# Design notebook: a minibinder against a glycosyl hydrolase family 31 C-terminal domain-containing protein

The target is a glycosyl hydrolase family 31 C-terminal domain-containing protein from unclassified Roseateles.

Target sequence: MFTESGEVDFYLPEGTWTHLLSGEKKPGGRWHKETHGFLSMPLYAAPGSVIPWGAETEKPDYDYASGTVLRVFELADGQSAGFTVVGPDGSVAARGRVSRSGGQYTAEVTEGALRDWALDVDGQRSPVLGQGRELRWGD

Starting minibinder: MRDLVEFFRRLGSFFPDPRDEREFLRRAFAFLRRVAEEYGSPGAYRRLLEALAEFLEEEVERFSGSLSRRELRRFLRIIFNIRNLLANQPPAAQ

Backbone model:
């Protein structure tokens, strides 16, 4: 048993970070020290990021090549963020941008194409868009 | 903290043959032991995700004959999620 413990020390830059699996939020701008066994991993989305996400394994009817949900985390009013959708082999299927104005979010696919896609803004999911390059969601 | 252990247990449950499940889990926990030594440095997070994606891609190839069409798609979707997290990481802190 080594005593370095290597206890997980990691730095999160300033802003509110969101755990991708639990949804828990953690303040940045500091080092974090978590005592984990080697069997844990901190999976955090940066503020102002857009993470493409496929259906969970509990929904076997979903085609992994369609049904992408663009998960938006902590996008500030007036900001935009780019996204890149990659397939399982690492190739790029689409690129785009999500922008926010007040409570309204606009996602646009600028390269490639997506089918049956949606936005998820901090846990609130838009209706699915069957075809199209632009999706507007919010208040 | 149980995220990766629970993650691998769920993947193991995709295997109908308990012998394949045991072998997959044995390989998965050996992988975790190997990468744990890099855990906790500023660059380790990205390297961990890259290693995890590569490991899962190799295991899908190794065990594809043991998985139904449905479970294979679920497995590939998980790899899709990891690849997309990697591709959409913010630049180094600025």
């Amino acid at each position: 048993m080594f005593t370095e413990s290597g206890e997980v020390d990691f730095y999160l830059p300033e802003g509110t970070w969101t755990h991708l699996l639990s949804g828990e939020k953690k303040p940045g701008g500091r080092w974090h020290k978590e005592t984990h066994g080697f069997l844990s991993m901190p999976l955090y989305a940066a503020p102002g990021s857009v993470i493409p996400w496929g259906a969970e394994t509990e929904k076997p009817d979903y085609d992994y090549a369609s049904g992408t949900v663009l998960r938006v985390f902590e996008l500030a009013d007036g900001q935009s963020a780019g996204f890149t959708v990659v397939g399982p082999d690492g190739s790029v299927a689409a690129r785009g941008r999500v922008s926010r104005s007040g409570g309204q979010y606009t996602a646009e696919v600028t390269e490639g194409a997506l089918r049956d896609w949606a936005l998820d803004v901090d846990g609130q999911r838009s209706p699915v868009l069957g075809q199209g390059r632009e999706l507007r969601w919010g208040d | 903290m149980r995220d990766l252990v629970e993650f691998f247990r769920r993947l193991g449950s995709f295997f109908p043959d308990p012998r394949d499940e045991r072998e997959f889990l044995r390989r998965a926990f050996a992988f975790l032991r190997r990468v744990a030594e890099e855990y906790g440095s500023p660059g380790a997070y990205r390297r961990l995700l890259e290693a995890l994606a590569e490991f899962l891609e190799e295991e899908v190839e190794r065990f594809s004959g043991s998985l139904s069409r449905r479970e294979l798609r679920r497995f590939l979707r998980i790899i899709f999620n990891i690849r997309n997290l990697l591709a959409n990481q913010p630049p180094a802190a600025q």

Structures and binding effects here are computed, not measured: each call rests on how a structure prediction model judged the interface.

## D3I + F80I

The D3I + F80I double mutation is predicted to spare affinity for the target, leaving it about level with the starting design, which remains the current lead. In the N-terminal loop, Asp3 hydrogen-bonds to the target's His19 and touches Leu21; Ile3 keeps both neighbors by contact alone and adds Ser22. On helix 4, Phe80 covers the target's Trp53, Gly54, Val85, Val86, Gly87 and Pro88, while the smaller Ile80 reaches only Tyr64 and Pro88. The binder also shifts, and its Arg10 forms a salt bridge with the target's Glu56, which may offset some of the lost contact.

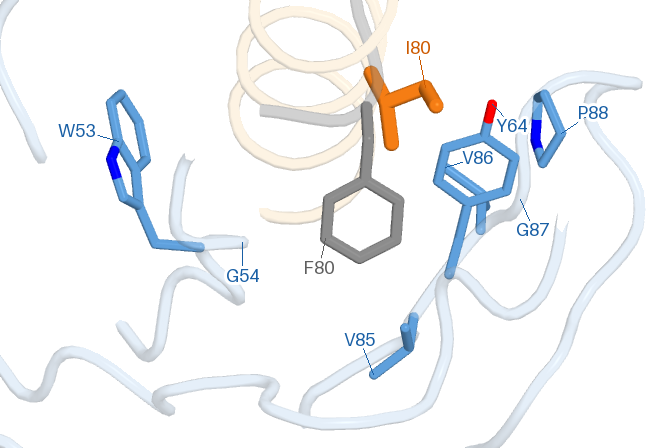
Close-up of F80I, with the old side chain gray, the new one orange and the target's Trp53, Gly54, Tyr64, Val85, Val86, Gly87 and Pro88 blue. Each close-up shows one of several predicted models, with close polar atoms joined by dashes; only those that persist from model to model count as bonds in the text.

## L85R

Taken on its own, L85R appears to disfavor binding strongly in the prediction, so the current lead stays. Leu85, on helix 4, sits against the target's Leu20 and Ile51. With Arg85 the model finds no binding pose it trusts. A likely reason is that a positive charge is poorly suited to such a nonpolar patch.

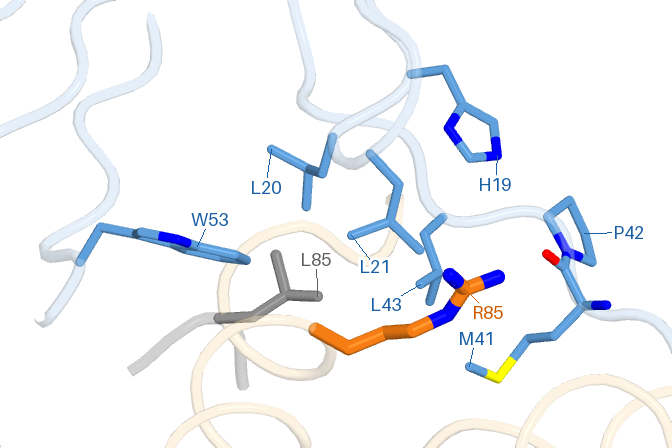
Close-up of L85R, the variant laid onto the earlier design's pose, near the target's His19, Leu20, Leu21, Met41, Pro42, Leu43 and Trp53.

## R74M + A93V

Entry for R74M + A93V; relative to the current lead, predicted binding persists about unchanged, and the lead is kept. Position 74, on helix 4, has no lasting target contact as Arg or as Met. In the C-terminal loop, Val93 gains the target's Trp17, which Ala93 does not reach, and the binder's Arg73 now meets Tyr62. These additions bring no clear predicted benefit.

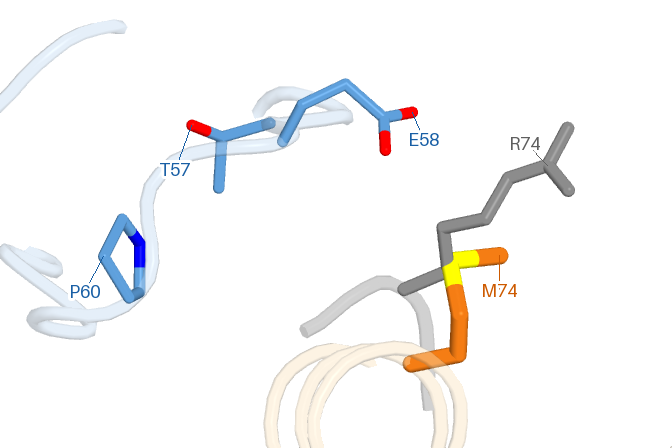
Close-up of R74M, with the target's Thr57, Glu58 and Pro60.

## D3E

Here is the call for D3E: predicted binding is roughly flat, and the lead does not change. Asp3 holds the target's His19 by a hydrogen bond and touches Leu21; the longer Glu3 lies against His36 instead. The whole pose moves, bringing the binder's Arg73 to the target's Asp61 and Arg83 to Pro88. The acidic group survives the substitution, which may be why little changes overall.

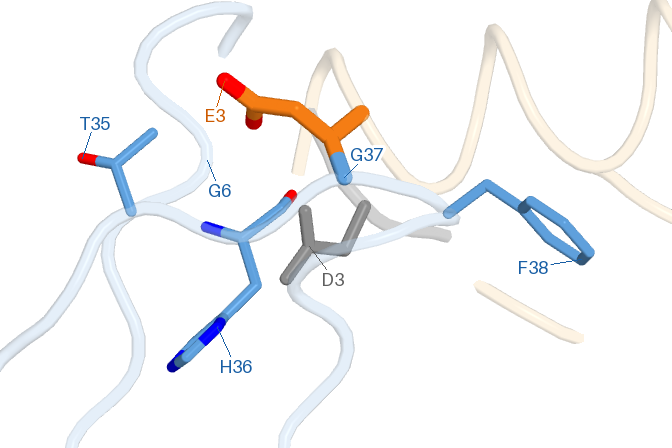
Close-up of D3E, the old binder laid onto the new pose, with the target's Gly6, Thr35, His36, Gly37 and Phe38.

## A36R + E37R

The A36R + E37R double mutation is predicted to boost affinity for the target, and this design becomes the current lead. Both positions are on helix 2, and neither Ala36 nor Glu37 has a steady target contact. Arg36 only grazes the target's Phe38, Arg37 settles on nothing, and the binder's Phe80 loses Gly87. Contacts therefore do not explain the gain. The target has more acidic than basic side chains, so added positive charge may help at a distance, but the two substitutions cannot be separated.

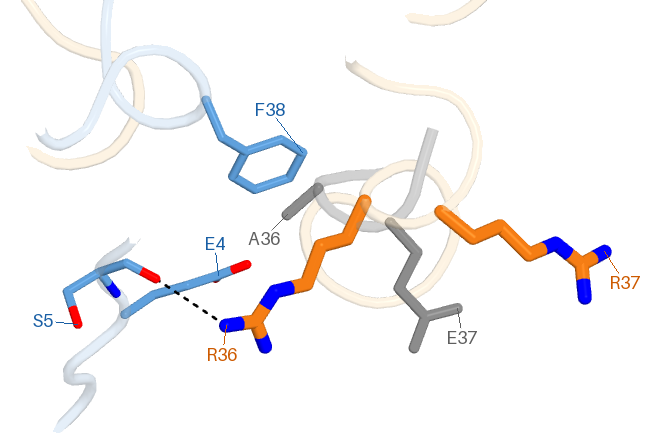
Close-up of A36R and E37R, with the target's Glu4, Ser5 and Phe38.

## R77Q + R83W

Taken together, R77Q + R83W appear to disfavor binding in the prediction, and the lead holds. On helix 4, Arg77 lies against the target's Gly54 and Glu56 and hydrogen-bonds to the backbone of Ala55. Gln77 keeps all of this and adds a bond to the backbone of Gly54. Arg83 lightly touches Val86, Gly87 and Pro88; Trp83 loses them. The contacts do not say which substitution is responsible, though a bulky, nonpolar Trp without a partner is a plausible burden.

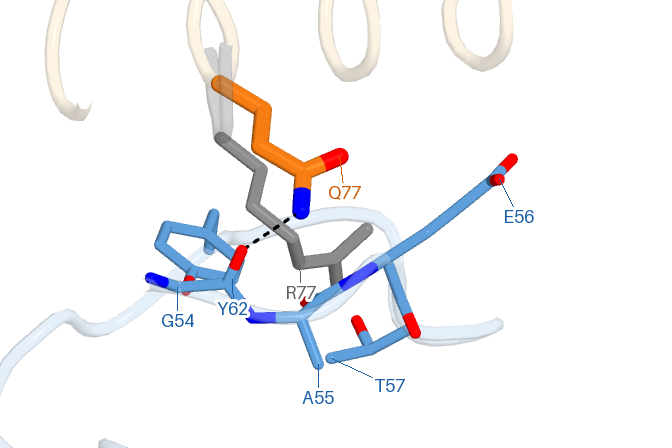
Close-up of R77Q, with the target's Gly54, Ala55, Glu56, Thr57 and Tyr62.

## R36K + G40D

Entry for R36K + G40D; relative to the current lead, binding is predicted to hold about steady, and the lead carries on. On helix 2, Arg36 brushes the target's Phe38, while Lys36 brushes Phe2. In the following loop, Gly40 has faint contact with Val8, Asp9 and Trp31, which Asp40 gives up. Lys preserves the positive charge at 36, which may help explain the small effect.

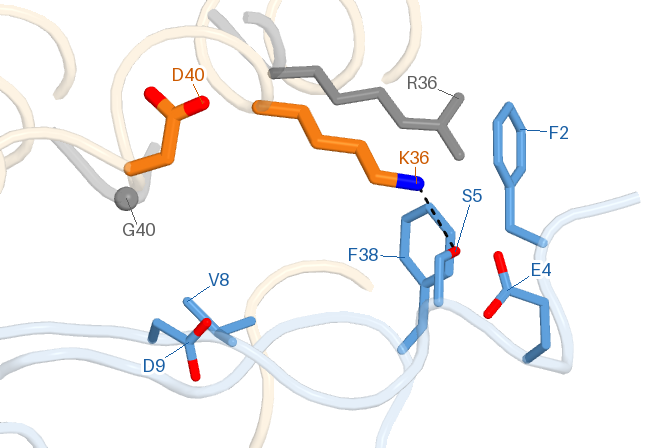
Close-up of R36K and G40D, with the target's Phe2, Glu4, Ser5, Val8, Asp9 and Phe38.

## V5Q + R73I

Here is the call for V5Q + R73I: predicted binding is about flat, with no new lead. On helix 1, Val5 rests on the target's Leu39, a contact the polar Gln5 loses. On helix 4, Arg73 meets Asp61 and Tyr62; Ile73 keeps only Tyr62. Neither lost contact appears essential, at least in this pairing.

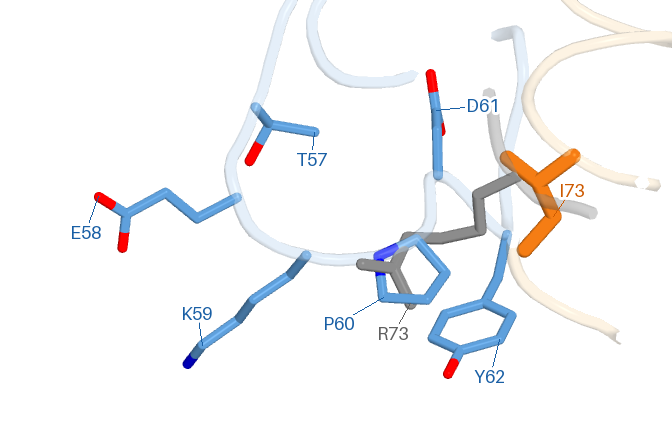
Close-up of R73I, with the target's Thr57, Glu58, Lys59, Pro60, Asp61 and Tyr62.

## R70Y + N81F

The R70Y + N81F double mutation is predicted to compromise affinity for the target, and the lead stands. Both positions are on helix 4. Arg70 scarcely meets the target's Glu58, and Tyr70 adds only a light touch on Thr57. Asn81 contacts Trp53 and hydrogen-bonds to the backbone of Gly54; Phe81 contacts Leu20 and Trp53 but has no polar side-chain group to keep that bond. Its loss may outweigh the added nonpolar contact, although this pair alone cannot prove it.

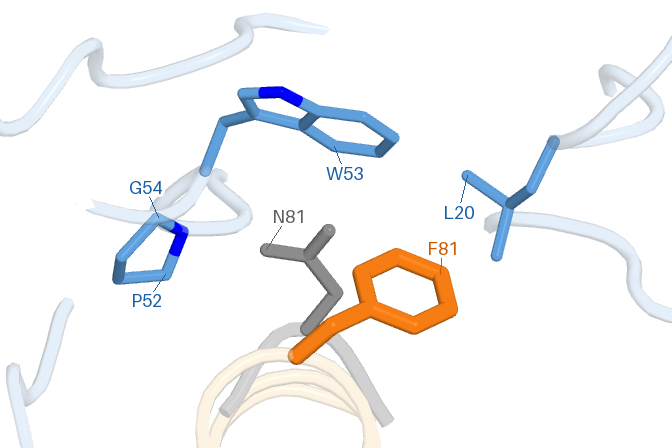
Close-up of N81F, with the target's Leu20, Pro52, Trp53 and Gly54.

## L49Y

Taken on its own, L49Y appears close to binding-neutral in the prediction, and the lead is retained. Leu49, on helix 3, lightly touches the target's Pro42 and Leu43. Tyr49 hydrogen-bonds to the backbone of Phe38 and sits on Met41 and Leu43. Meanwhile the pose shifts: the binder's Leu4 trades Met41 for Phe38, and Asp3 reaches Gly37 and Phe38. The new contacts may simply be balanced by the rearrangement.

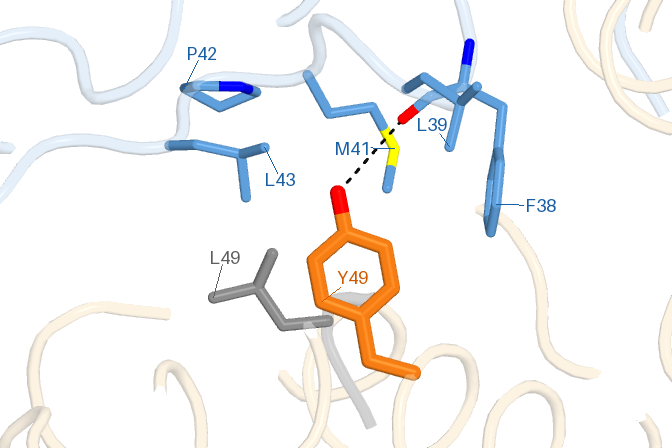
Close-up of L49Y, with the target's Phe38, Leu39, Met41, Pro42 and Leu43.

## R36V + N84W

Entry for R36V + N84W; relative to the current lead, predicted binding deteriorates sharply, and the lead stays put. Arg36, on helix 2, only skims the target's Phe38. Asn84, on helix 4, touches Pro52 and Val86 and hydrogen-bonds to the backbone of Val86. The double variant yields no trustworthy pose. Replacing a compact amide with bulky Trp at this contact is a likely problem, but the loss of charge at 36 cannot be ruled out.

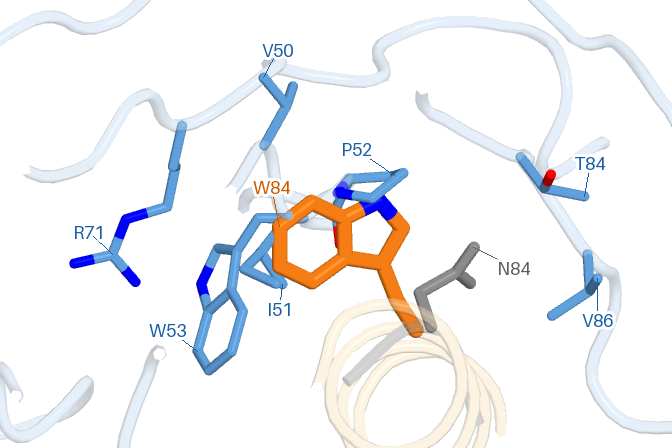
Close-up of N84W, the variant laid onto the earlier design's pose, with the target's Val50, Ile51, Pro52, Trp53, Arg71, Thr84 and Val86.

## R36Y + N88Q

Here is the call for R36Y + N88Q: predicted binding is far down, and the lead remains. Tyr36 replaces the Arg that grazes the target's Phe38 from helix 2. Near the end of helix 4, Asn88 touches Pro52 and hydrogen-bonds to the backbone of Thr84. Again the model offers no pose worth trusting. Gln has the same amide as Asn on a longer chain, so length may matter at 88, though the pair leaves this open.

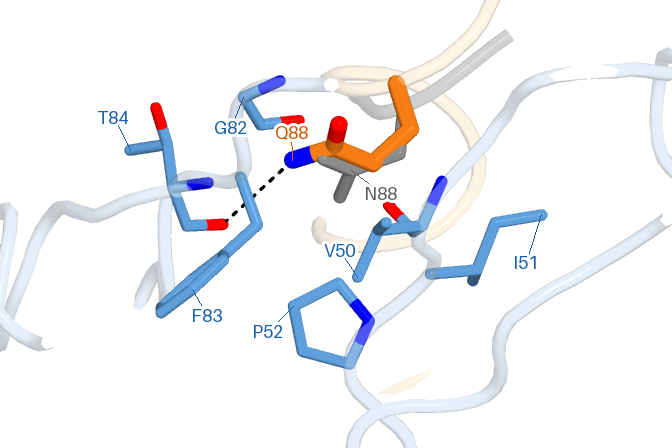
Close-up of N88Q, with the target's Val50, Ile51, Pro52, Gly82, Phe83 and Thr84.

## N81Y

The N81Y mutation is predicted to compromise affinity for the target, so the lead is not replaced. Tyr81 still covers the target's Trp53, but Asn81's hydrogen bond to the backbone of Gly54 is gone, and the binder's Arg77 also leaves Gly54. Leu52 gains Met41 in exchange. With no other substitution present, this round points to position 81 itself: aromatic contact with Trp53 does not seem to make up for the missing bond.

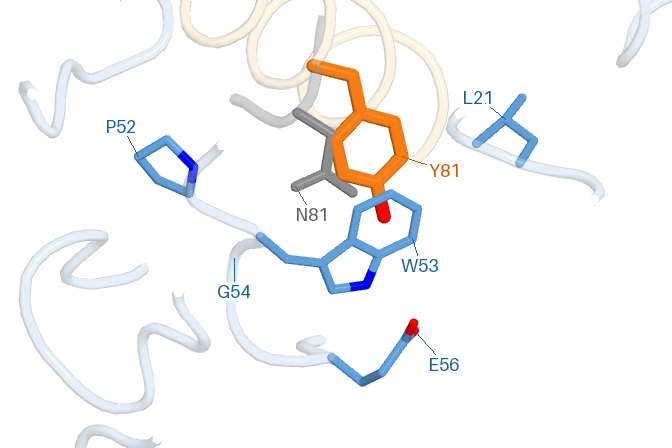
Close-up of N81Y, with the target's Leu21, Pro52, Trp53, Gly54 and Glu56.

## Y45Q + N84Q

Taken together, Y45Q + N84Q appear to favor binding in the prediction, and this design is the new current lead. On helix 3, Gln45 keeps Tyr45's hydrogen bonds to the backbone of the target's Pro42 and Tyr44 but gives up its contact with Pro42. On helix 4, Gln84 keeps Pro52 and the bond to the backbone of Val86, losing only the packing against Val86. The binder's Asn88 also gains Ile51. Both Gln side chains can preserve polar links, but the gain cannot be assigned to either one.

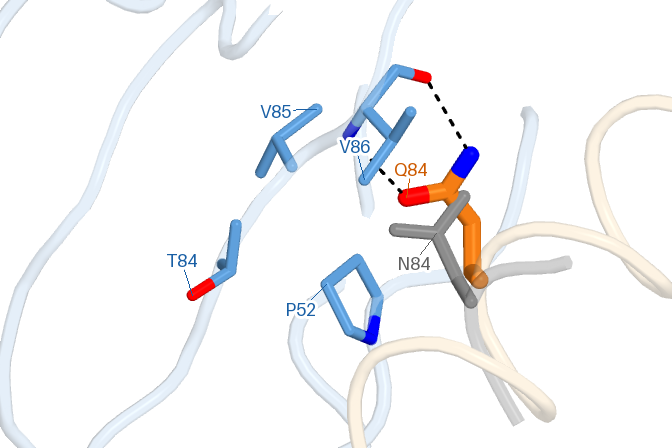
Close-up of N84Q, with the target's Pro52, Thr84, Val85 and Val86.

## Q45K

Entry for Q45K; relative to the current lead, predicted binding persists nearly unchanged, and the lead is kept. Lys45 drops Gln45's hydrogen bonds to the backbone of the target's Pro42 and Tyr44 and rests on Met41 and Pro42 instead. The new contact may compensate for the lost bonds.

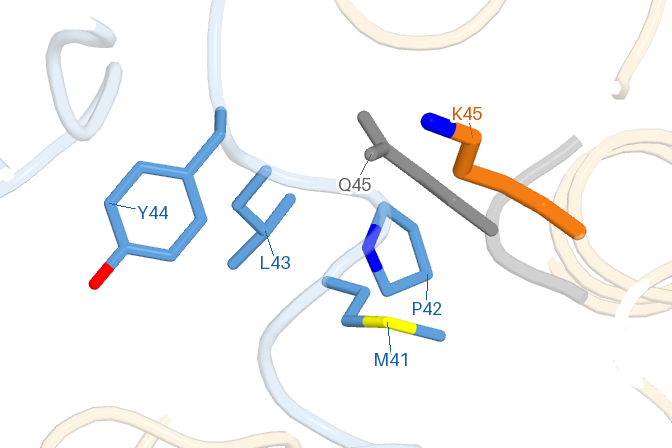
Close-up of Q45K, with the target's Met41, Pro42, Leu43 and Tyr44.

## Q45W + N88D

Here is the call for Q45W + N88D: predicted binding is far down, and the lead is unaffected. Trp45 exchanges Gln45's backbone bonds for contact with the target's Met41. Asp88 loses Ile51 and Pro52, along with the hydrogen bond to the backbone of Thr84, which it now merely brushes. The pose shifts, with the binder's Leu4, Leu49 and Leu52 gathering on Phe38. Swapping a neutral amide for a negative charge at 88 may hurt, but Trp45 could share the blame.

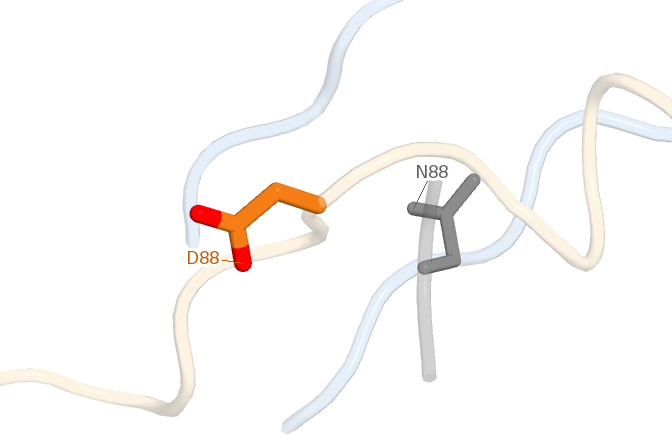
Close-up of N88D, the old binder laid onto the new pose, with no target residue close enough to be drawn.

## R36K + R77T

The R36K + R77T double mutation is predicted largely to spare affinity for the target, and the lead persists. Lys36 loses Arg36's contact with the target's Phe38. On helix 4, Arg77 touches Gly54, Ala55 and Tyr62, while the shorter Thr77 keeps only Gly54. The binder's Leu85 gains Trp53, which may soften the loss.

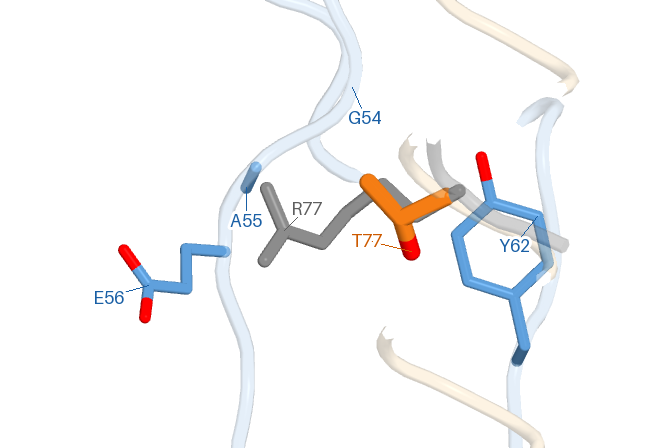
Close-up of R77T, with the target's Gly54, Ala55, Glu56 and Tyr62.

## L85I

Taken on its own, L85I appears to favor binding in the prediction, and it becomes the current lead. Leu85 rests on the target's Leu20; Ile85 keeps that contact and adds Trp53. The pose shifts as well: the binder's Leu4 moves onto Phe38, Leu49 onto Leu39, and Gln45 bonds to the backbone of Met41, while Arg36 leaves Phe38. Ile stays nonpolar in a nonpolar patch, and its slightly different shape may fit better.

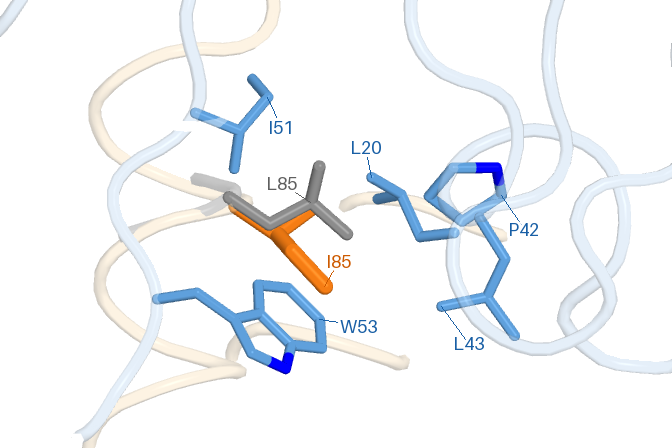
Close-up of L85I, with the target's Leu20, Pro42, Leu43, Ile51 and Trp53.

## D3N + E71N

Entry for D3N + E71N; relative to the current lead, predicted binding stays about the same, and the lead is not displaced. Residue 3 skims the target's His36 as Asp or Asn, and residue 71, on helix 4, has no steady contact either way. The binder's Arg77 gains a hydrogen bond to the backbone of Gly54, while Ala92 loses Met41. Removing two negative charges at these weakly engaged positions seems to matter little.

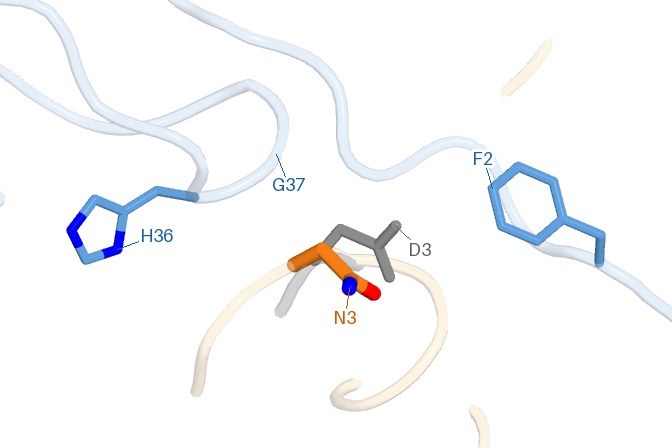
Close-up of D3N, with the target's Phe2, His36 and Gly37.

## The final design

The overall best is the design from the L85I round, carrying A36R, E37R, Y45Q, N84Q and L85I. It is predicted to bind far better than the starting design.

Final design: MRDLVEFFRRLGSFFPDPRDEREFLRRAFAFLRRVRREYGSPGAQRRLLEALAEFLEEEVERFSGSLSRRELRRFLRIIFNIRQILANQPPAAQ

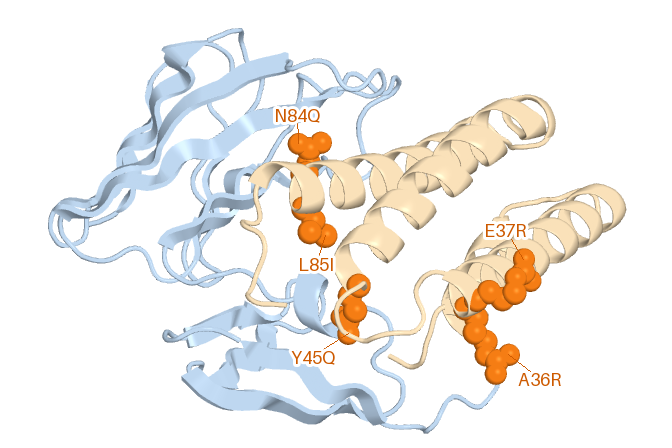
The whole final complex, with the target pale blue, the binder pale orange and the side chains that differ from the start shown as orange spheres.

## What this target wants from a binder

The predictions favor a helix 4 that combines nonpolar contact with side-chain hydrogen bonds to the target's backbone. Position 85 needs a nonpolar side chain against Leu20 and Trp53: Ile is preferred to Leu, and Arg is strongly disfavored. Position 81 favors Asn, which touches Trp53 and bonds to the backbone of Gly54; Phe and Tyr both lose that bond and fare worse, with Tyr tested alone.

Positions 84 and 88 appear to want amides, with less certainty because every substitution there came with another. Gln84 reaches the backbone of Val86 in the final design, whereas Trp84 belongs to a failed pair. Asn88 bonds to the backbone of Thr84, and both pairs that replace it, with Gln or Asp, fall sharply.

On helix 3, Gln45 bonds to the backbone of Ser40 and Met41; Lys is about as good, while Trp appears only in a losing pair. Leu48 and Leu49 add nonpolar contact with Leu39. On helix 2, Arg at 36 and 37 arrives with a predicted gain, and Lys is tolerated at 36, consistent with a modest preference for positive charge.

Position 3 is forgiving, and the tested changes at 73 and 77 give mixed or neutral results in pairs. The clearest things to avoid are charge at 85 and aromatics at 81; bulky Trp at 84 and changes to Asn88 also look risky.